Client: The target is a PqqD family protein from Bacillus: MLRILLNKDLLVYEENNEMILINMVKNKFYALDYMGTVIWKEIVREKNVKKIIEYICNEFNAEYQEVEDDILNFIFELKKAGVIKIA

The starting nanobody is: EVQLVESGGGLVQPGGSLRLSCAASGFFFEGSDMSWVRQAPGKGLEWVADIKAHDGKTYYVDSVKGRFTISRDNAKKSLYLQMNSLRAEDTAVYYCARNSLIYLLDEPPFHRGQGTLVTVSS

In silico complex, binder last:
Amino acid sequence: MLRILLNKDLLVYEENNEMILINMVKNKFYALDYMGTVIWKEIVREKNVKKIIEYICNEFNAEYQEVEDDILNFIFELKKAGVIKIA
Amino acid sequence: EVQLVESGGGLVQPGGSLRLSCAASGFFFEGSDMSWVRQAPGKGLEWVADIKAHDGKTYYVDSVKGRFTISRDNAKKSLYLQMNSLRAEDTAVYYCARNSLIYLLDEPPFHRGQGTLVTVSS
């Protein structure tokens, strides 16, 4: 079971349903597109990966396998960027 | 596996038109922002056009505004580029690209196909 922990040194700006995430320690700026922003907000609310996948599938009437692969890759990229930690 | 397959390139005279297609598979196409990028001979990649998944808004590099139209068909998991009033400087390999959900600002997309060659010549 994966647990997602948010980085405390992160600044978040939202504009036009998209976000800029700033890793203050590394001084790196990351952009999230619309779907990335939706998934990010769900990660903040619900730190359980399976429930996040189910939420996106239900909200967007999407196929579980395609969403699962995309969300897992997105989480990996967030970890690589230092935005989250996986416990 | 993410796959993007471009088609519709060819040889065309200046002022002519072409319609490029991209067949997508292996990812959540309907939720993905999509782009066309191009590479002229001996040059780097140049972004050409975007279409947003959320609201369908389109964006273009200035050099193609009014001449090119990006569109998508989510049911067919397909992306298109209608190119009108073609000029010699439009000669390039054109790539379909899936935009990343998260990226460092000013980095190009990572997932692109093998491309389709467009040659505009007399």

Consultant: All structures and binding effects here are predictions, not experimental findings.

Client: Numbered sequentially, binder Phe28 in CDR1 rests against target Met35, Phe60, Ala62, Val67 and Asp70, its backbone hydrogen-bonding to Asp70. Does F28N give better affinity?

Consultant: No, poorer predicted affinity. No reliable pose emerges, but small, polar asparagine probably cannot cover this largely hydrophobic patch.

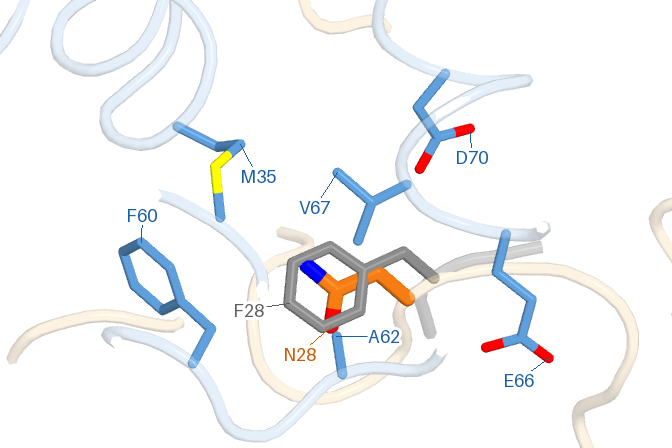
F28N beside target Met35, Phe60 and Asp70, with the old side chain gray, the new orange and target residues blue. In every panel, a dashed line is a polar contact in that particular model; only those that persist from model to model count as bonds in the text.

Client: Binder Tyr103 in CDR3 touches target Ala31, and their backbones hydrogen-bond. What does Y103R do to the interaction?

Consultant: Nothing notable; it is predicted to hold. Arginine keeps both contacts, suggesting the backbone matters most here.

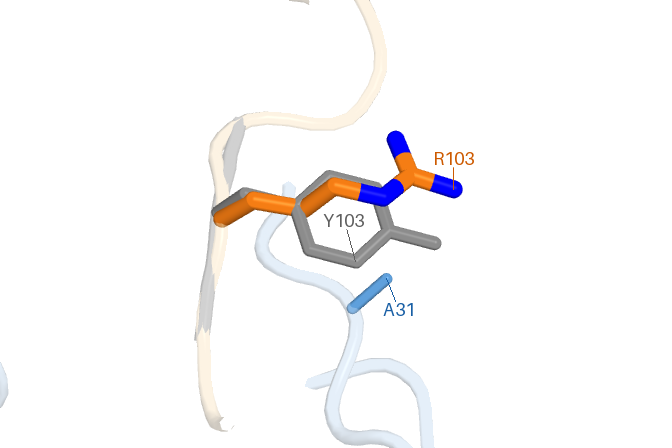
Y103R beside target Ala31.

Client: Binder His54 in CDR2 meets target Tyr34, while Ile102 in CDR3 nestles among target Tyr30, Leu32, Phe74, Glu77 and Leu78. How does H54F with I102T look?

Consultant: Poor; modelled binding deteriorates, and the pose is uncertain. Threonine may be too polar for that pocket, though neither replacement is tested alone.

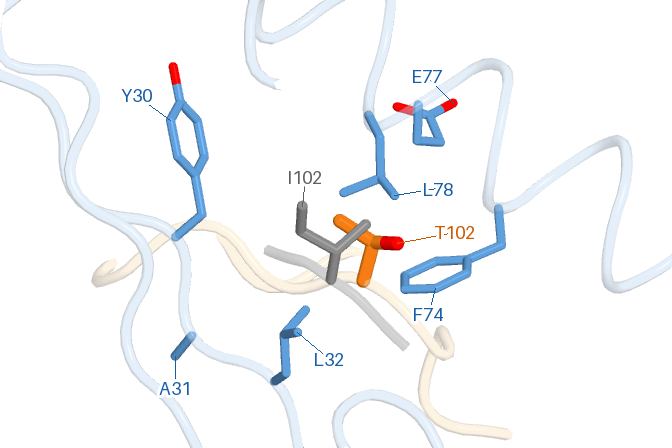
I102T among target Tyr30, Leu32 and Phe74.

Client: Binder Gly31 in CDR1 grazes target Met35. Is G31Q an upgrade or a downgrade?

Consultant: A predicted downgrade, without a dependable pose. The loop may need glycine's small size or flexibility.

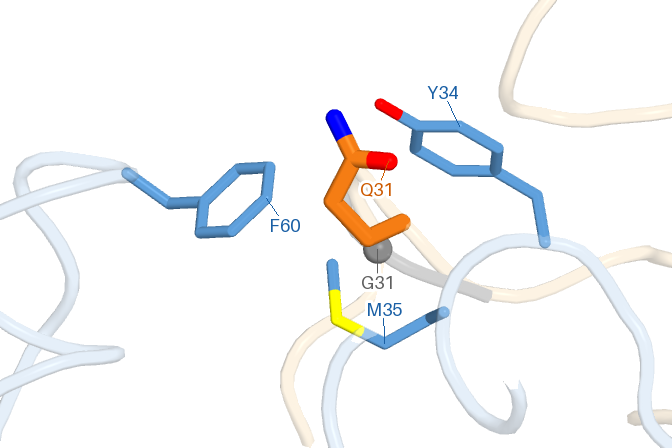
G31Q near target Tyr34, Met35 and Phe60.

Client: Binder Asp33 in CDR1 lies near the target's similarly charged Glu18 and Asp33. Binder Leu104 in CDR3 contacts target Lys28 and Tyr30. Do D33T and L104S improve the design?

Consultant: It appears not; predicted binding is unchanged. Threonine skims target Asp33, and serine retains only Tyr30. Reduced repulsion might offset lost packing, or neither may matter much.

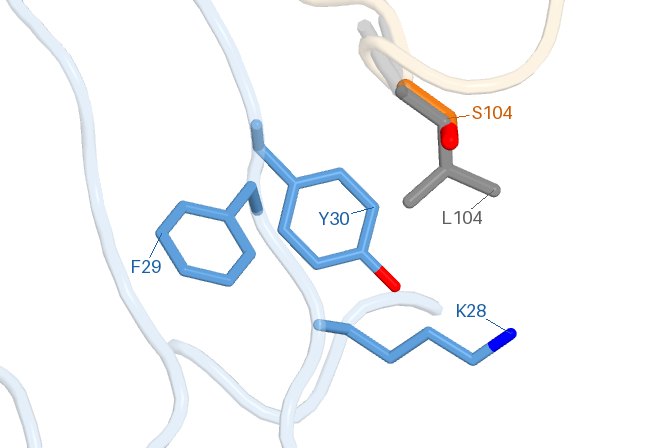
L104S beside target Lys28 and Tyr30.

Client: Returning to the binder residues against target Phe60 and Phe74, does F28H with I102T give better affinity?

Consultant: No, poorer computed affinity, with no trustworthy pose. Both replacements make hydrophobic contacts more polar, so either could be responsible.

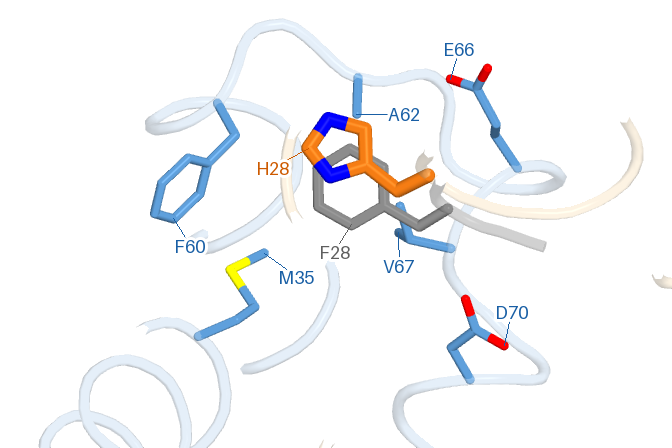
F28H near target Met35, Phe60 and Val67.

Client: Binder Leu105 in CDR3 touches target Ile20, Phe29 and Ala31, pairing backbones with Phe29. Is L105W, with I102L in the Phe74 pocket, an upgrade or a downgrade?

Consultant: Neither; a sideways move in the predictions. Both positions keep their contacts. The pocket apparently accepts a similar aliphatic residue, and position 105 has room for bulk.

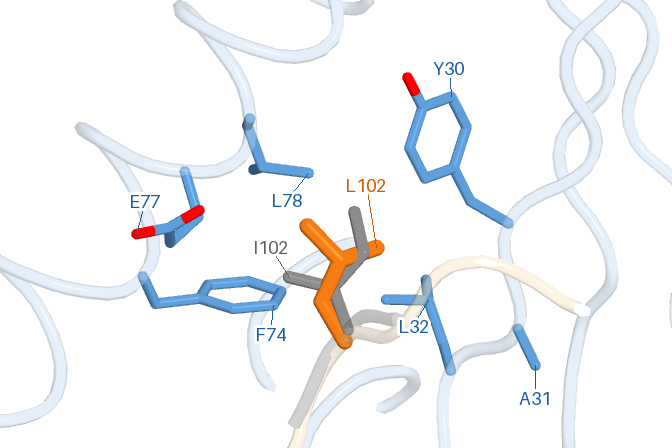
I102L among target Tyr30, Leu32 and Phe74.

Client: Binder Leu101 in CDR3 lies against target Met35, Gly36 and Phe74, with a backbone hydrogen bond to target Asp33. Does L101Q improve the binder?

Consultant: It appears not; modelled binding stays level. Glutamine keeps the backbone bond and Phe74, trading Met35 and Gly36 for packing against target Asp33. This position seems to tolerate polarity.

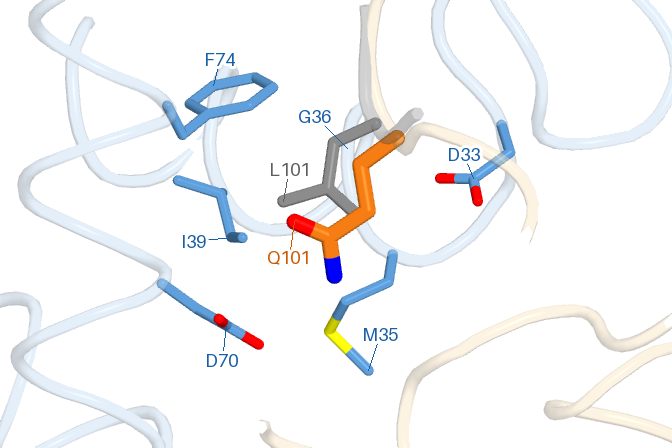
L101Q beside target Asp33, Met35 and Phe74.

Client: How do H54Y and L104Q look, where the binder's histidine meets target Tyr34 and its leucine meets Lys28 and Tyr30?

Consultant: Unremarkable, with predicted binding unchanged. Contacts with Tyr34 and Tyr30 persist, Lys28 drops away, and binder Ile102 loses target Leu78. Those losses seem affordable. The starting design remains the incumbent.

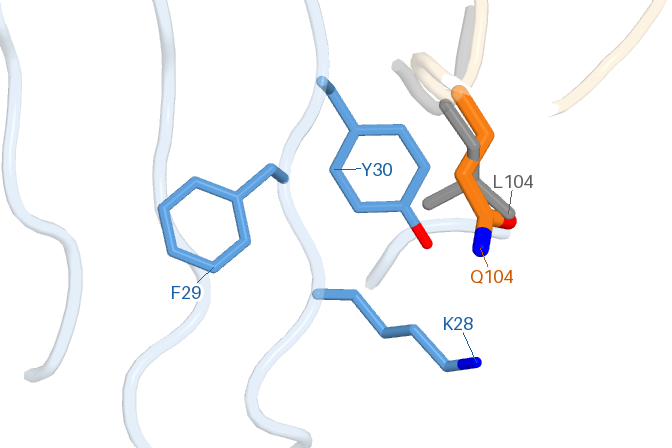
L104Q beside target Lys28 and Tyr30.

Client: Do F28R and D33R improve the binder, replacing its ring on the Phe60 patch and its acid near target Glu18 and Asp33?

Consultant: It appears not; predicted binding worsens, leaving no convincing pose. Placing a charge on the hydrophobic patch is a plausible cause, but D33R could also contribute.

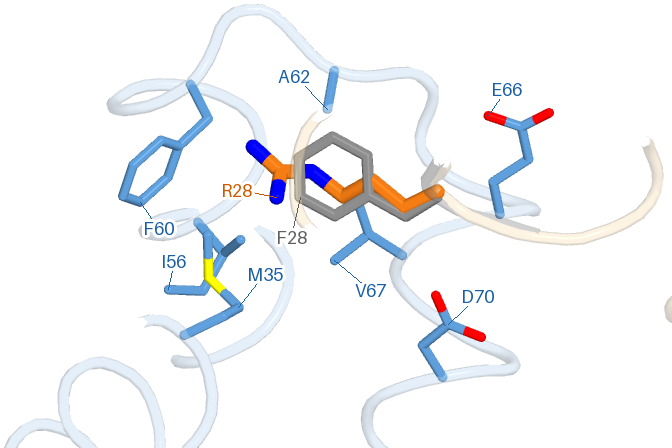
F28R, laid onto the earlier design's pose, near target Met35, Phe60 and Asp70.

Client: Binder Leu101 and Leu105 pair backbones with target Asp33 and Phe29, respectively. Does L101H with L105V give better affinity than the incumbent has?

Consultant: Yes, better predicted affinity, and both carry forward. Both backbone bonds survive. His101 touches target Asp33, Met35 and Phe74 and adds a hydrogen bond to that aspartate, while Val105 packs only against Phe29. The added bond may help, as may valine's preference for extended backbones; their effects are not separated.

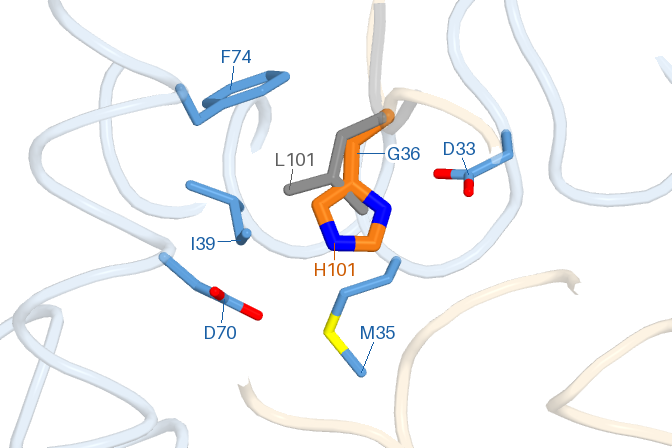
L101H beside target Asp33, Met35 and Phe74.

Client: Binder Glu30 in CDR1 sits close to target Glu66. What does E30G do to the interaction?

Consultant: It greatly tightens the predicted interaction, making this design the incumbent. Gly30 has no lasting target contact, and binder Phe28 loses target Val67. Removing repulsion between the acids is the likely benefit, though added loop flexibility could contribute.

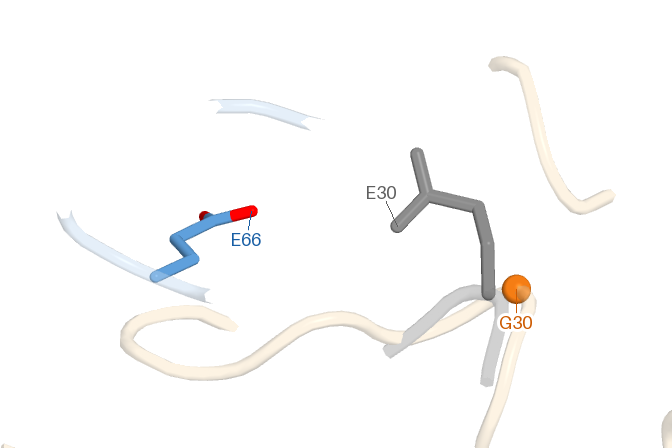
E30G near target Glu66.

Client: Binder Phe28 now covers target Met35, Phe60 and Ala62, keeping its backbone bond to Asp70. How does F28M look?

Consultant: Poor; computed binding deteriorates. Methionine keeps that bond and touches target Met35, Glu66, Val67 and Asp70, but loses Phe60 and Ala62. Hydrophobicity alone seems insufficient, with a flat aromatic ring fitting better.

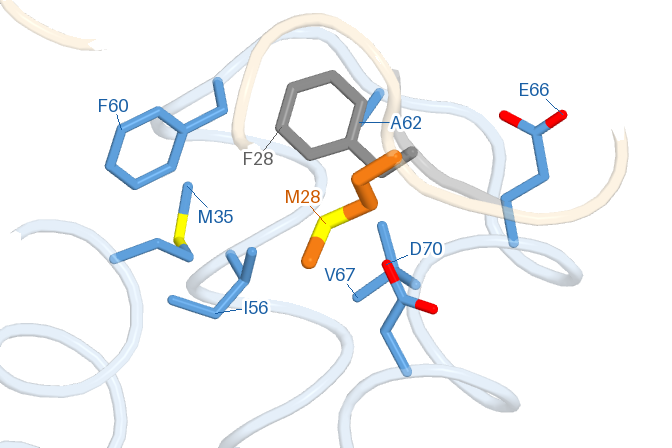
F28M near target Met35, Phe60 and Val67.

Client: In CDR3, binder Ser100 brushes target Asp33, and Ile102 occupies the pocket around target Leu32 and Phe74. Is S100N with I102Y an upgrade or a downgrade?

Consultant: A large predicted downgrade. Asn100 still only brushes the aspartate, while Tyr102 keeps the pocket contacts and adds target Ala81. The contacts alone do not explain the drop. Tyrosine might crowd the pocket, or asparagine might disturb the loop.

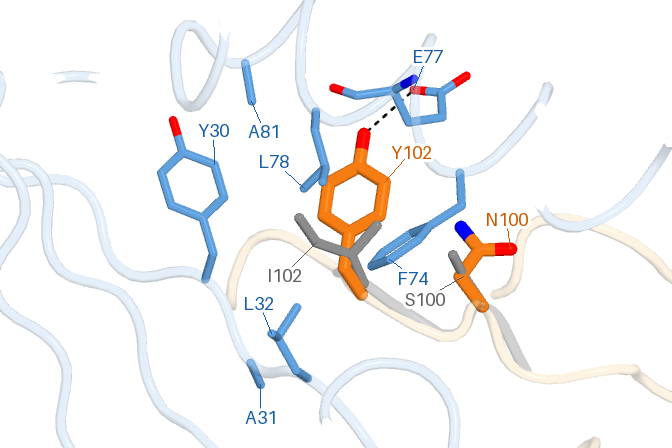
I102Y and S100N, with target Tyr30, Phe74 and Ala81.

Client: Binder Tyr103 pairs with target Ala31, while Asp106, also in CDR3, has no stable target contact. Do Y103R and D106G improve the design?

Consultant: It appears so; predicted binding improves, and both join the incumbent. Arg103 keeps the Ala31 contacts, and Gly106 gains none. Y103R alone was neutral in the starting design, which points toward D106G or the combination. A less negative loop may suit this acidic target.

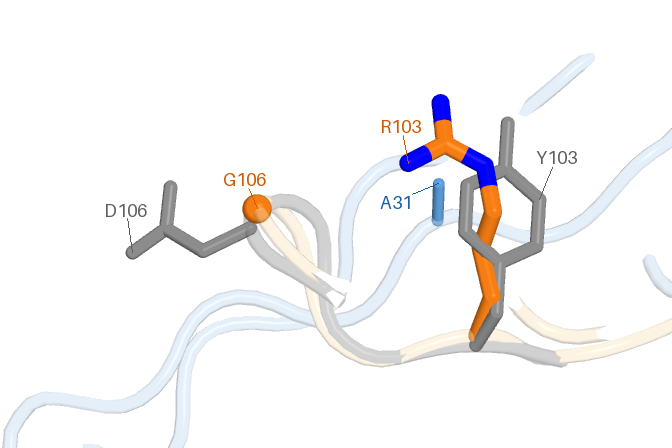
Y103R and D106G, with target Ala31.

Client: Binder Phe28 still covers the Phe60 patch, and binder Asp33 remains near target Glu18 and Asp33. Does F28T with D33Q give better affinity?

Consultant: No, far poorer predicted affinity. Thr28 keeps the backbone bond and adds a hydrogen bond to target Asp70, but packs only against Met35. Gln33 grazes target Asp33, and binder His54 gains target Glu18. Losing the ring probably dominates, consistent with F28N and F28M, although D33Q is not tested alone.

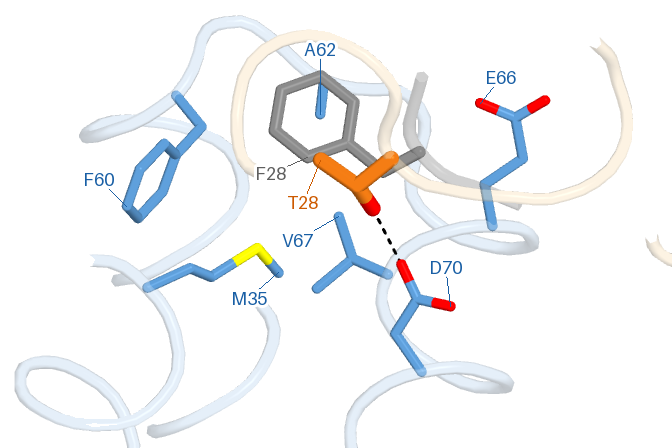
F28T near target Met35, Phe60 and Asp70.

Client: Binder Pro109 in CDR3 makes no persistent target contact. What does P109S do to the interaction?

Consultant: It tightens the modelled interaction and is kept. Serine makes no steady contact either, so contacts do not explain the gain. Removing proline's constraint may let CDR3 settle more comfortably.

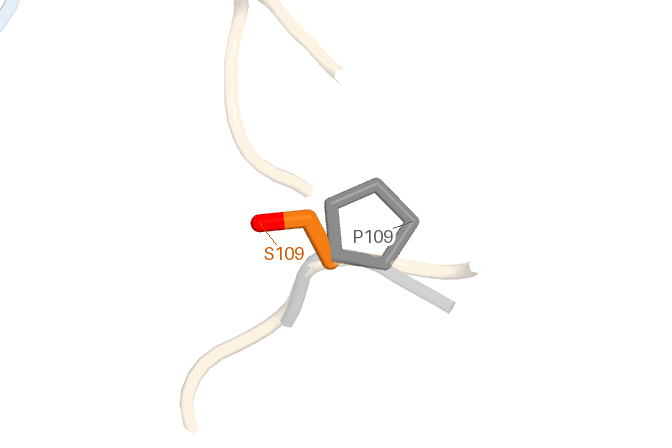
P109S, with no target residue close enough to draw.

Client: Which design is best overall?

Consultant: The one carrying E30G, L101H, Y103R, L105V, D106G and P109S, predicted to bind far better than the start: EVQLVESGGGLVQPGGSLRLSCAASGFFFGGSDMSWVRQAPGKGLEWVADIKAHDGKTYYVDSVKGRFTISRDNAKKSLYLQMNSLRAEDTAVYYCARNSHIRLVGEPSFHRGQGTLVTVSS

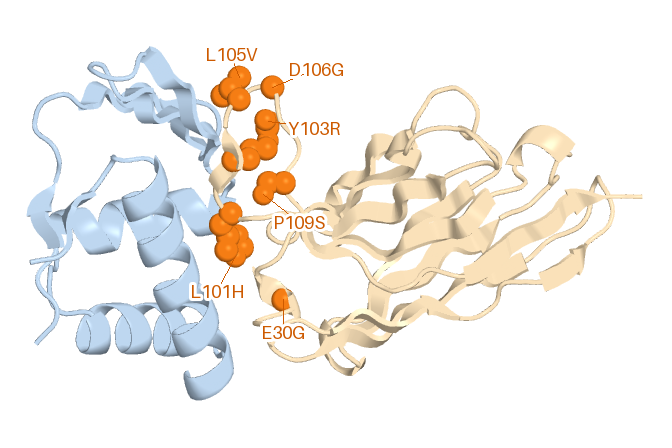
The final complex, with the target pale blue, the binder pale orange and side chains differing from the start as orange spheres.

Client: What does this target want from a binder?

Consultant: The predictions favor two hydrophobic anchors: phenylalanine at binder position 28 against target Met35 and Phe60, and isoleucine or leucine at 102 against target Tyr30, Leu32 and Phe74. Binder positions 101, 103 and 105 pair backbones with target Asp33, Ala31 and Phe29 and accept varied side chains, with histidine at 101 adding a hydrogen bond. Binder positions 54 and 104 also tolerate some change.

Around these, binder Lys52, Lys77 and Arg98 form salt bridges with target Glu18, Glu66 and Asp70 in the confidently modelled final complex. The predictions also favor serine over proline at 109 and, tentatively, a less acidic CDR3. They argue against an acid at binder position 30, glutamine in place of Gly31, losing Phe28 and, less certainly, threonine or tyrosine at 102.